Mutating a minibinder against chorismate lyase

The target is bacterial chorismate lyase: MKLKQKSSWITYKEMMNKVKNDSVKSWLTENGPITKRISANEDFELSLIRDEIDKVDEMDKKYLDNEVGDIKVREVILLGNKIPKVYAKSLIPVNTIENGFSKLGSLGTKPLGDILFEKNIFNKIEVIYSTFSDEISIFWGRKTKYLVKSLPFSVMEIFLIEE

The starting binder is: MRRRLHPDLFSFRFLEPDRSGRRLYRYRALAHENRGDNSFTAYIVRTDPDGNTKPHEITFTVKSDDEDEMYKEARAAILAAIKEMQ

Backbone model:
């Protein structure tokens, strides 16, 4: 089955009241780089699914300050000891690459999270939360909106840890 | 190159994989299409009764562009790999 979003995006407070598993809650509230969290006790790997300009739905465009230009869609799997831990989807407007920070467009297999924490140019605006399901299991995820030079991009993370 | 509006992240469960009565293992897999060809990568995780995990990665091709048939082909490839892990 495809992994599908099951709930609307909710706030931190609402998420904290709904999350049942303390381990899942710990991942959802992680403020540091996910890569460093994984690599602390496991062999970290990144698998690049895609990194290309693609279509983005109207809700995602609205979340990115009503973006009208091309948007780069980047998807990765983050693994620890060869086990999938996080699916990440980043939406990066070409305008944000060109006029904000060009390295967002040339990450290759480098984790985006490492860039976000190595440079003091990114402003985290909002973190919202939701659930995703394959009809058997429920996974929690989050979506973070960032600004660089007042230009937006977003990072969505689904933690592949069953609730 | 196939066009996708949503990520092609397929999830698989094999909750009762060994009907021989020898060992009770749980298998799960996540699979995605690789850009540039008709190949897929699947990350299989076996969990034994004690909770120990064994990962196994496979790459395979699918022939169909139809989503339901792609899922069936992926499931068959993953199941074959699981049998080889036994």
């Amino acid at each position: 089955m495809k992994l599908k979003q099951k709930s609307s995006w909710i706030t931190y407070k609402e998420m904290m009241n709904k999350v049942k598993n303390d381990s899942v809650k710990s991942w959802l509230t992680e403020n540091g780089p996910i890569t460093k969290r994984i690599s602390a006790n496991e062999d970290f790997e990144l698998s690049l699914i895609r990194d290309e300009i693609d279509k983005v739905d109207e809700m995602d465009k609205k979340y990115l300050d009503n973006e009208v230009g091309d948007i780069k869609v980047r998807e990765v799997i983050l693994l620890g000891n060869k086990i999938p831990k996080v699916y990440a989807k980043s939406l990066i407007p070409v305008n944000t690459i060109e006029n904000g920070f060009s390295k967002l467009g040339s990450l290759g297999t480098k984790p985006l999270g490492d860039i976000l924490f190595e440079k003091n140019i990114f402003n985290k605006i909002e973190v919202i939360y939701s659930t995703f399901s394959d009809e058997i299991s429920i996974f929690w995820g989050r979506k973070t909106k960032y600004l660089v030079k007042s230009l937006p991009f977003s990072v969505m993370e689904i933690f592949l840890i069953e609730e | 190159m196939r066009r996708r509006l949503h990520p092609d992240l397929f999830s698989f469960r094999f909750l009762e994989p060994d009907r021989s009565g020898r060992r009770l293992y749980r298998y799960r897999a996540l699979a995605h299409e690789n850009r540039g060809d008709n190949s897929f990568t699947a990350y299989i995780v076996r969990t034994d009764p004690d909770g120990n995990t064994k990962p196994h990665e496979i790459t395979f091709t699918v022939k169909s562009d139809d989503e339901d048939e792609m899922y069936k082909e992926a499931r068959a490839a993953i199941l074959a790999a699981i049998k080889e892990m036994q």

Every structure and outcome here is a computed prediction, and none comes from an experiment.

Is R to H at position 13 of the binder neutral for binding? No, it is predicted to help. On the first strand, arginine forms salt bridges with the target's D134 and E162 and a hydrogen bond to S137. Histidine gives these up, but hydrogen bonds to D134 and stays against I136. The binder's R28, Y43 and P55 gain contacts, so a shorter side chain may let its surroundings settle. This design becomes the template, the best so far, on which the next step builds.

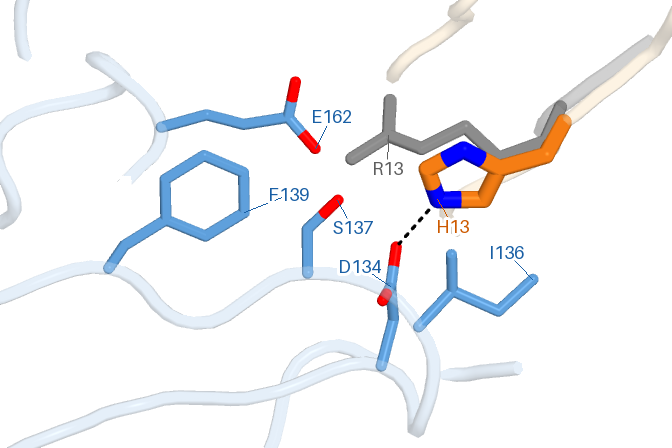
R to H at position 13, with the old side chain gray, the new one orange, and target residues D134, I136, S137, F139 and E162 blue. Dashes in these pictures mark polar contacts in a single prediction; the text follows the consensus of the predictions, so the two can differ.

With D to Q at position 8 and Y to F at position 43, is the binder stronger or weaker? Stronger, in the prediction. Loop residue 8 trades its salt bridge with the target's K2 for a hydrogen bond. On the third strand, residue 43 loses the hydroxyl that bonded to target S47, but its ring still rests on I77, L79 and P84. That greasy patch may suit phenylalanine, though either mutation could be responsible. Both enter the template.

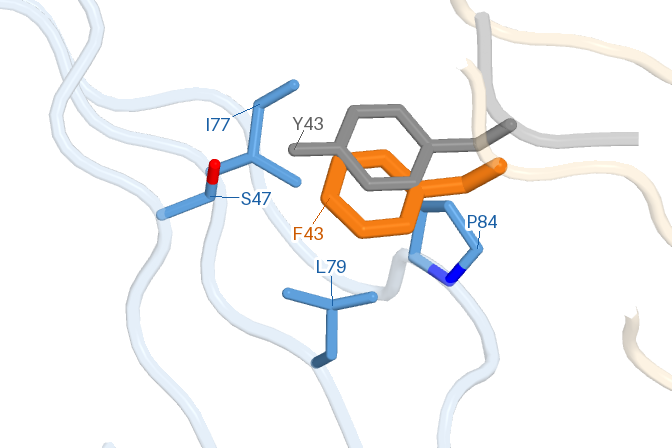
Y to F at position 43, beside target S47, I77, L79 and P84.

Should S to V at position 11 and R to N at position 28 go into affinity maturation? No, they badly undermine predicted binding. Valine keeps the first strand's backbone bond to target M1 but has no hydroxyl to offer D134. On the second strand, asparagine loses arginine's contact with target F139. The template stays as it is.

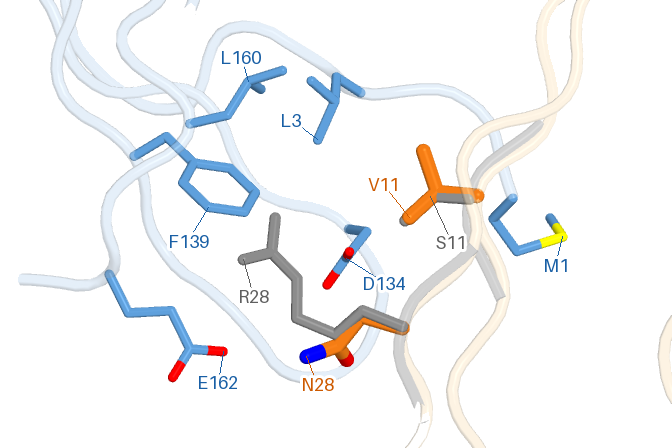
S to V at position 11 and R to N at position 28, near target M1, D134 and F139.

Could R to E at position 35 and F to L at position 43 tighten the binder's hold? No, the modelled hold is far looser. A loop's salt bridge with target E52 becomes a meeting of negative charges, while leucine keeps target I77 and P84 but loses S47 and L79. Repulsion and thinner packing may both contribute.

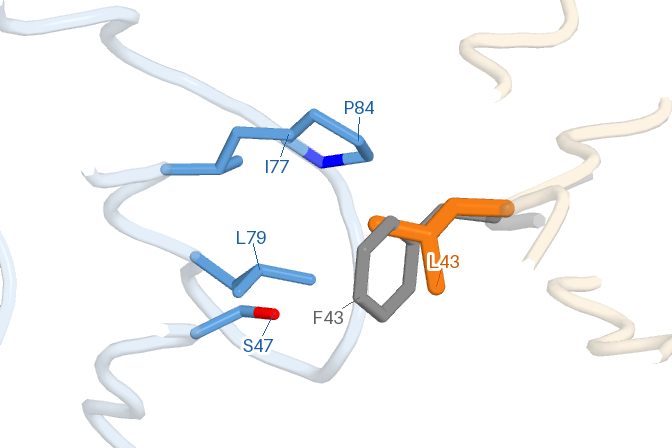
F to L at position 43, with target S47, I77, L79 and P84.

Are R to K at position 3 and Y to L at position 71 neutral? No, they are predicted to be detrimental. Neither residue at loop position 3 has a lasting partner on the target. The helix residue Y71, however, hydrogen bonds to the backbone of target M1, which leucine's side chain cannot do, making it the likelier cause.

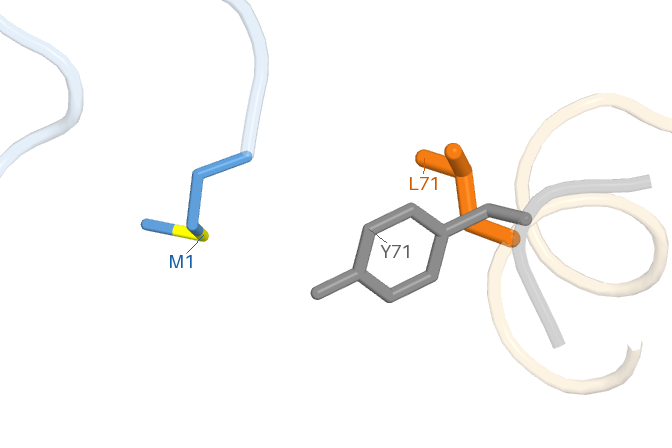
Y to L at position 71, near target M1.

Would K to R at position 72 make a stronger or weaker binder? Neither; computed binding is comparable. This helix position keeps its positive charge and has no stable contact with the target either way. The template retains lysine.

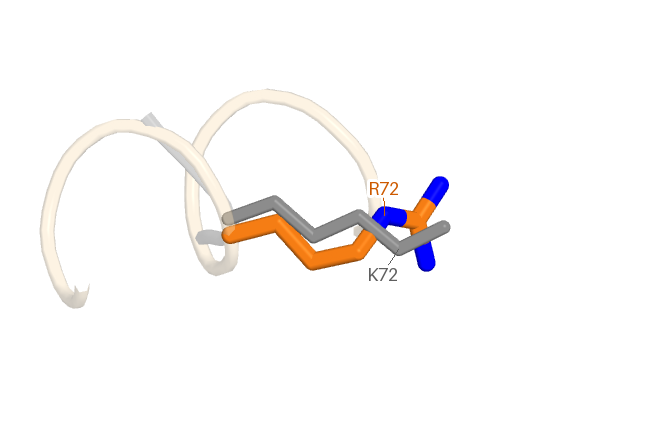
K to R at position 72, with no target residue close enough to show.

Does P to V at position 49 belong in a maturation round? It is optional, since predicted binding seems unaffected. Neither side chain engages the target from this loop, and the mutation is not carried forward.

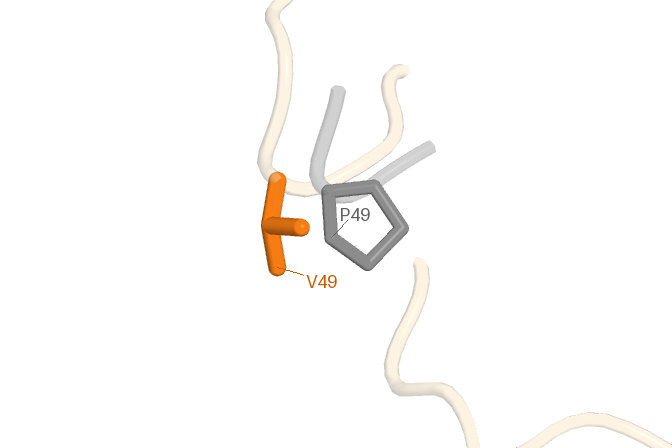
P to V at position 49, with no target residue nearby.

Could R to L at position 28 give a tighter grip? No, the predicted grip is looser. Arginine lies against the target's F139, whereas leucine only grazes it. This step isolates position 28, and suggests that a hydrophobic side chain cannot replace arginine's reach or charge, even beside an aromatic ring.

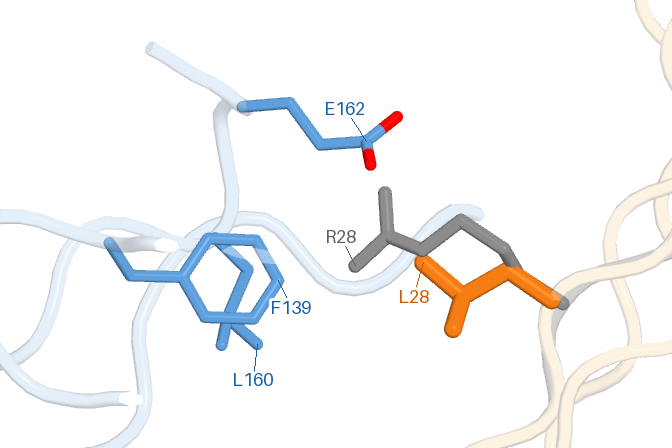
R to L at position 28, with target F139, L160 and E162.

Is binding indifferent to R to Y at position 4 and E to W at position 67? No, it is expected to suffer. Loop position 4 holds no target residue before or after. On the helix, tryptophan removes a salt bridge to target K2, and the binder's Q8 and F10 lose that lysine too. A new bridge from binder R28 to target E162 apparently cannot compensate.

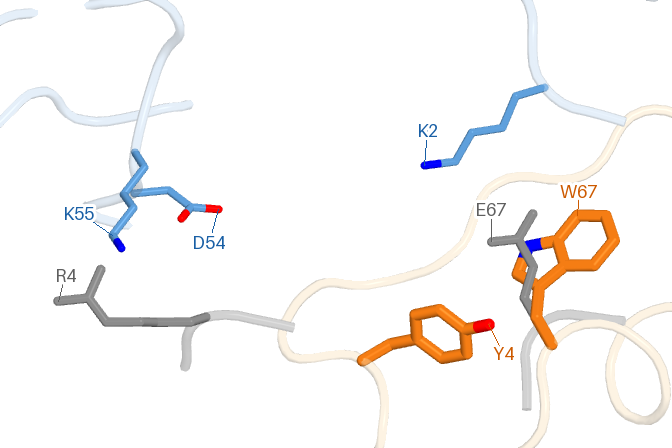
E to W at position 67 and R to Y at position 4, with target K2, D54 and K55.

If H to S at position 6 and S to K at position 11 are made, is the result stronger or weaker? Much weaker, as modelled. Serine in the loop loses histidine's hydrogen bonds to target R50 and D54. Lysine gains a salt bridge with target D134, but the binder's H13 loses hold of that aspartate. The long side chain may disturb a site that suits a small hydroxyl, though the loop could matter as well.

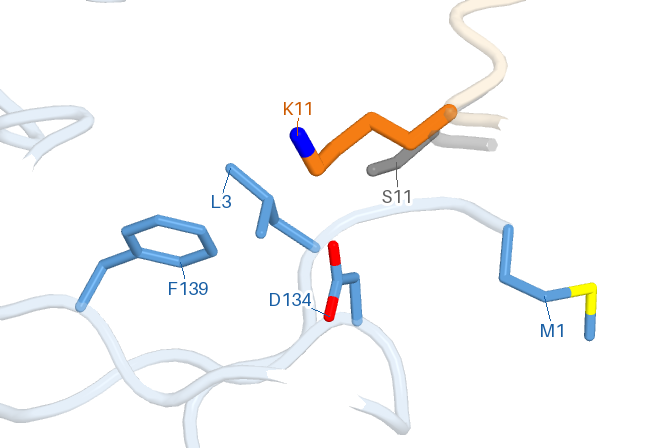
S to K at position 11, among target M1, L3, D134 and F139.

Should L to A at position 9 and E to L at position 33 be taken forward? No, predicted binding falls sharply. On the first strand, alanine is too short to reach the target's Y87 as leucine does. Position 33, on the second strand, only brushes target I49 in either form, so the lost hydrophobic packing is the more plausible cause.

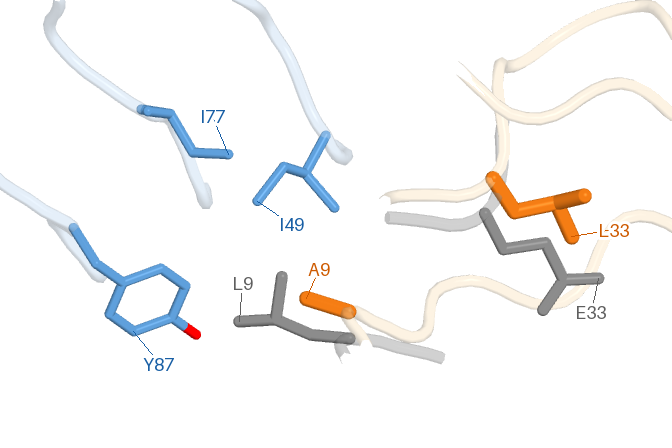
L to A at position 9 and E to L at position 33, with target I49, I77 and Y87.

Might L to F at position 9 and R to Q at position 35 secure a tighter hold? No, the computed hold loosens. Phenylalanine keeps target Y87 and adds L3. Glutamine picks up contacts along target I49, R50 and D51, but forfeits the E52 salt bridge, and the binder's P7 and Q8 lose their previous partners. The gains seem not to repay the losses.

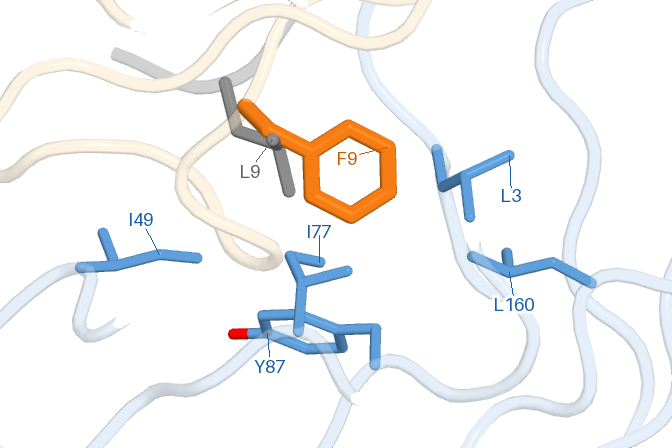
L to F at position 9, near target L3, I49, I77 and Y87.

Is H to L at position 32 a neutral change? No, it is predicted to be very harmful. From the second strand, histidine hydrogen bonds to target S47 and leans on I49. Leucine keeps I49 and adds I77 and Y87, but cannot make that bond, and the binder's P7 and L30 lose some packing. This spot appears to need a polar group despite its oily neighbours.

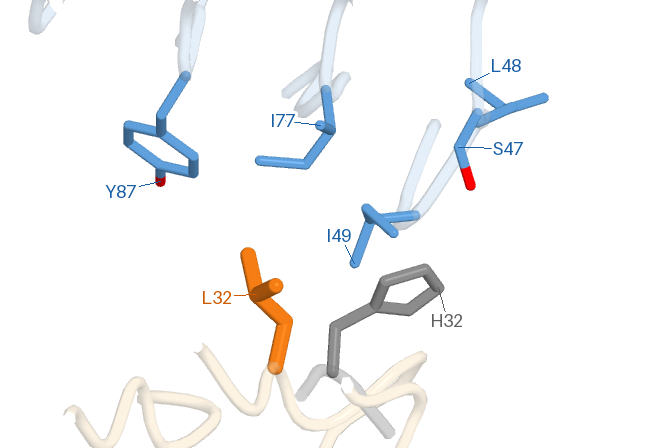
H to L at position 32, with target S47, I49, I77 and Y87.

Would you call the binder stronger or weaker after R to E at position 4? Neither; the prediction is about the same. This loop residue has no consistent target partner, which probably explains why reversing its charge is tolerated. The template keeps arginine.

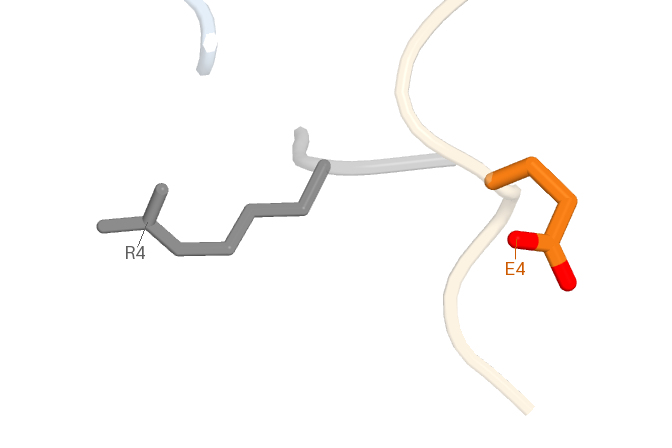
R to E at position 4, with the old binder overlaid on the new pose and no target residue nearby.

Should H to P at position 6 and H to S at position 13 go into affinity maturation? Yes, they seem to boost predicted binding. Proline drops the hydrogen bonds to target R50 and D54 and simply rests against R50. Serine keeps target I136 but releases D134. Meanwhile the binder's R28 leaves target F139 to form a salt bridge with D134, touch I136 and hydrogen bond to S137. A smaller residue 13 may make room for it, though neither mutation is tested alone. Both join the template.

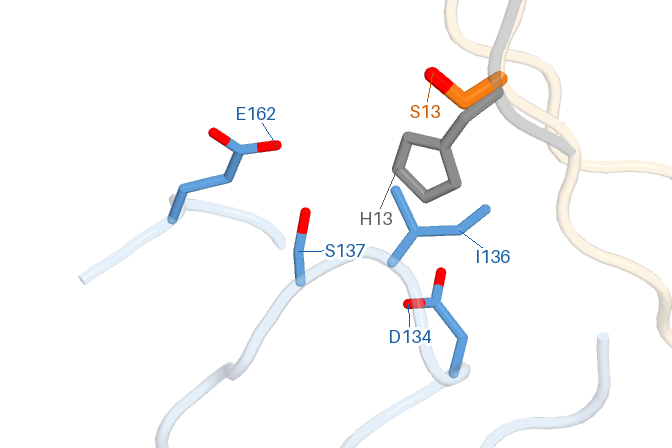
H to S at position 13, with target D134, I136, S137 and E162.

Could R to H at position 26 and R to H at position 35 firm up the hold? No, it is expected to slacken. On the second strand, residue 26 loses its salt bridge to target E162, while residue 35 keeps only a hydrogen bond to target E52. Shorter and mostly uncharged, histidine is probably a poorer match for these acids.

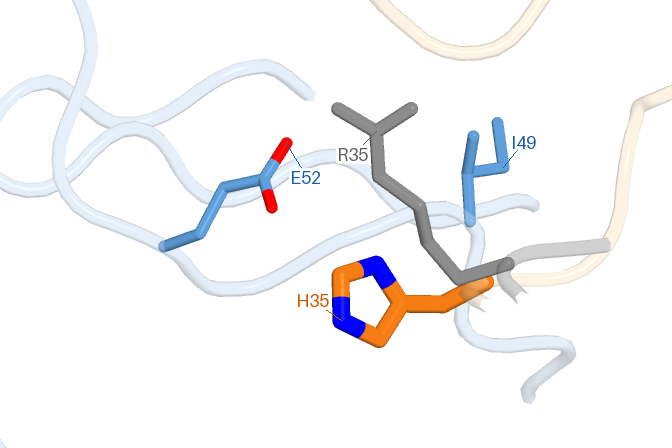
R to H at position 35, beside target I49 and E52.

Are F to Y at position 10 and F to M at position 43 neutral? No, modelled binding is far worse. Tyrosine on the first strand still lies against target K2. Methionine, like leucine earlier, loses target S47 and L79, and binder R28 also loses its bridge to target D134. This hints that position 43 needs a broad ring, although both replacements come with another mutation.

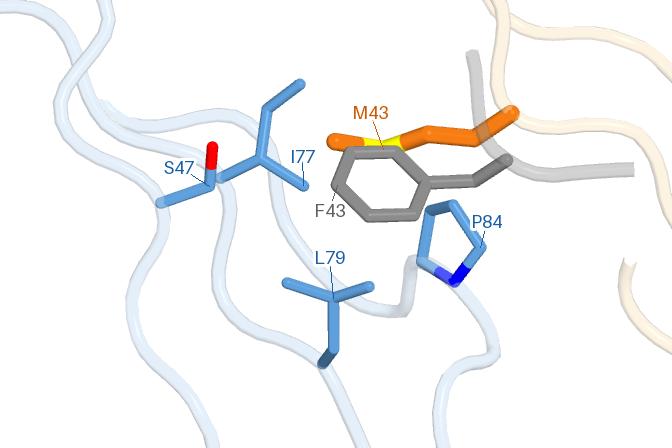
F to M at position 43, with target S47, I77, L79 and P84.

The best design overall carries H to P at position 6, D to Q at position 8, R to S at position 13 and Y to F at position 43, and is predicted to bind far better than the start, with a confidently modelled interface. Its sequence is: MRRRLPPQLFSFSFLEPDRSGRRLYRYRALAHENRGDNSFTAFIVRTDPDGNTKPHEITFTVKSDDEDEMYKEARAAILAAIKEMQ

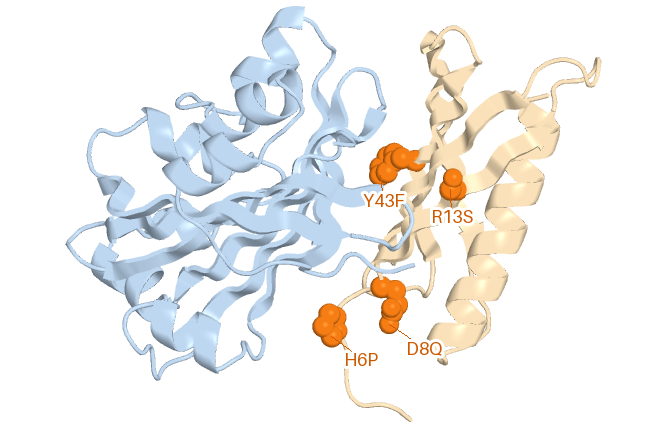
The final complex, with the target pale blue, the binder pale orange and the side chains that differ from the start as orange spheres.

So what does this target want? The predictions favor a hydrophobic centre, with the binder's aromatic F43 across target S47, I77, L79 and P84, binder L30 alongside, and binder L9 against target Y87. Around it they favor well-placed hydrogen bonds: a small hydroxyl at position 11 for target D134, histidine at 32 for target S47, and tyrosine at 71 for the backbone of target M1.

They also favor complementary charges, with binder arginines at 26, 28 and 35 meeting the target's E162, D134 and E52, and binder E67 meeting target K2. A small residue at 13, together with proline at 6, suits this arrangement. The mutations tried alone at 4, 49 and 72 change little. The clearest warnings are against leucine at 28 or 32, while the paired steps argue against removing the ring at 43, shrinking 9, enlarging 11, or giving up the charges at 26, 35 and 67.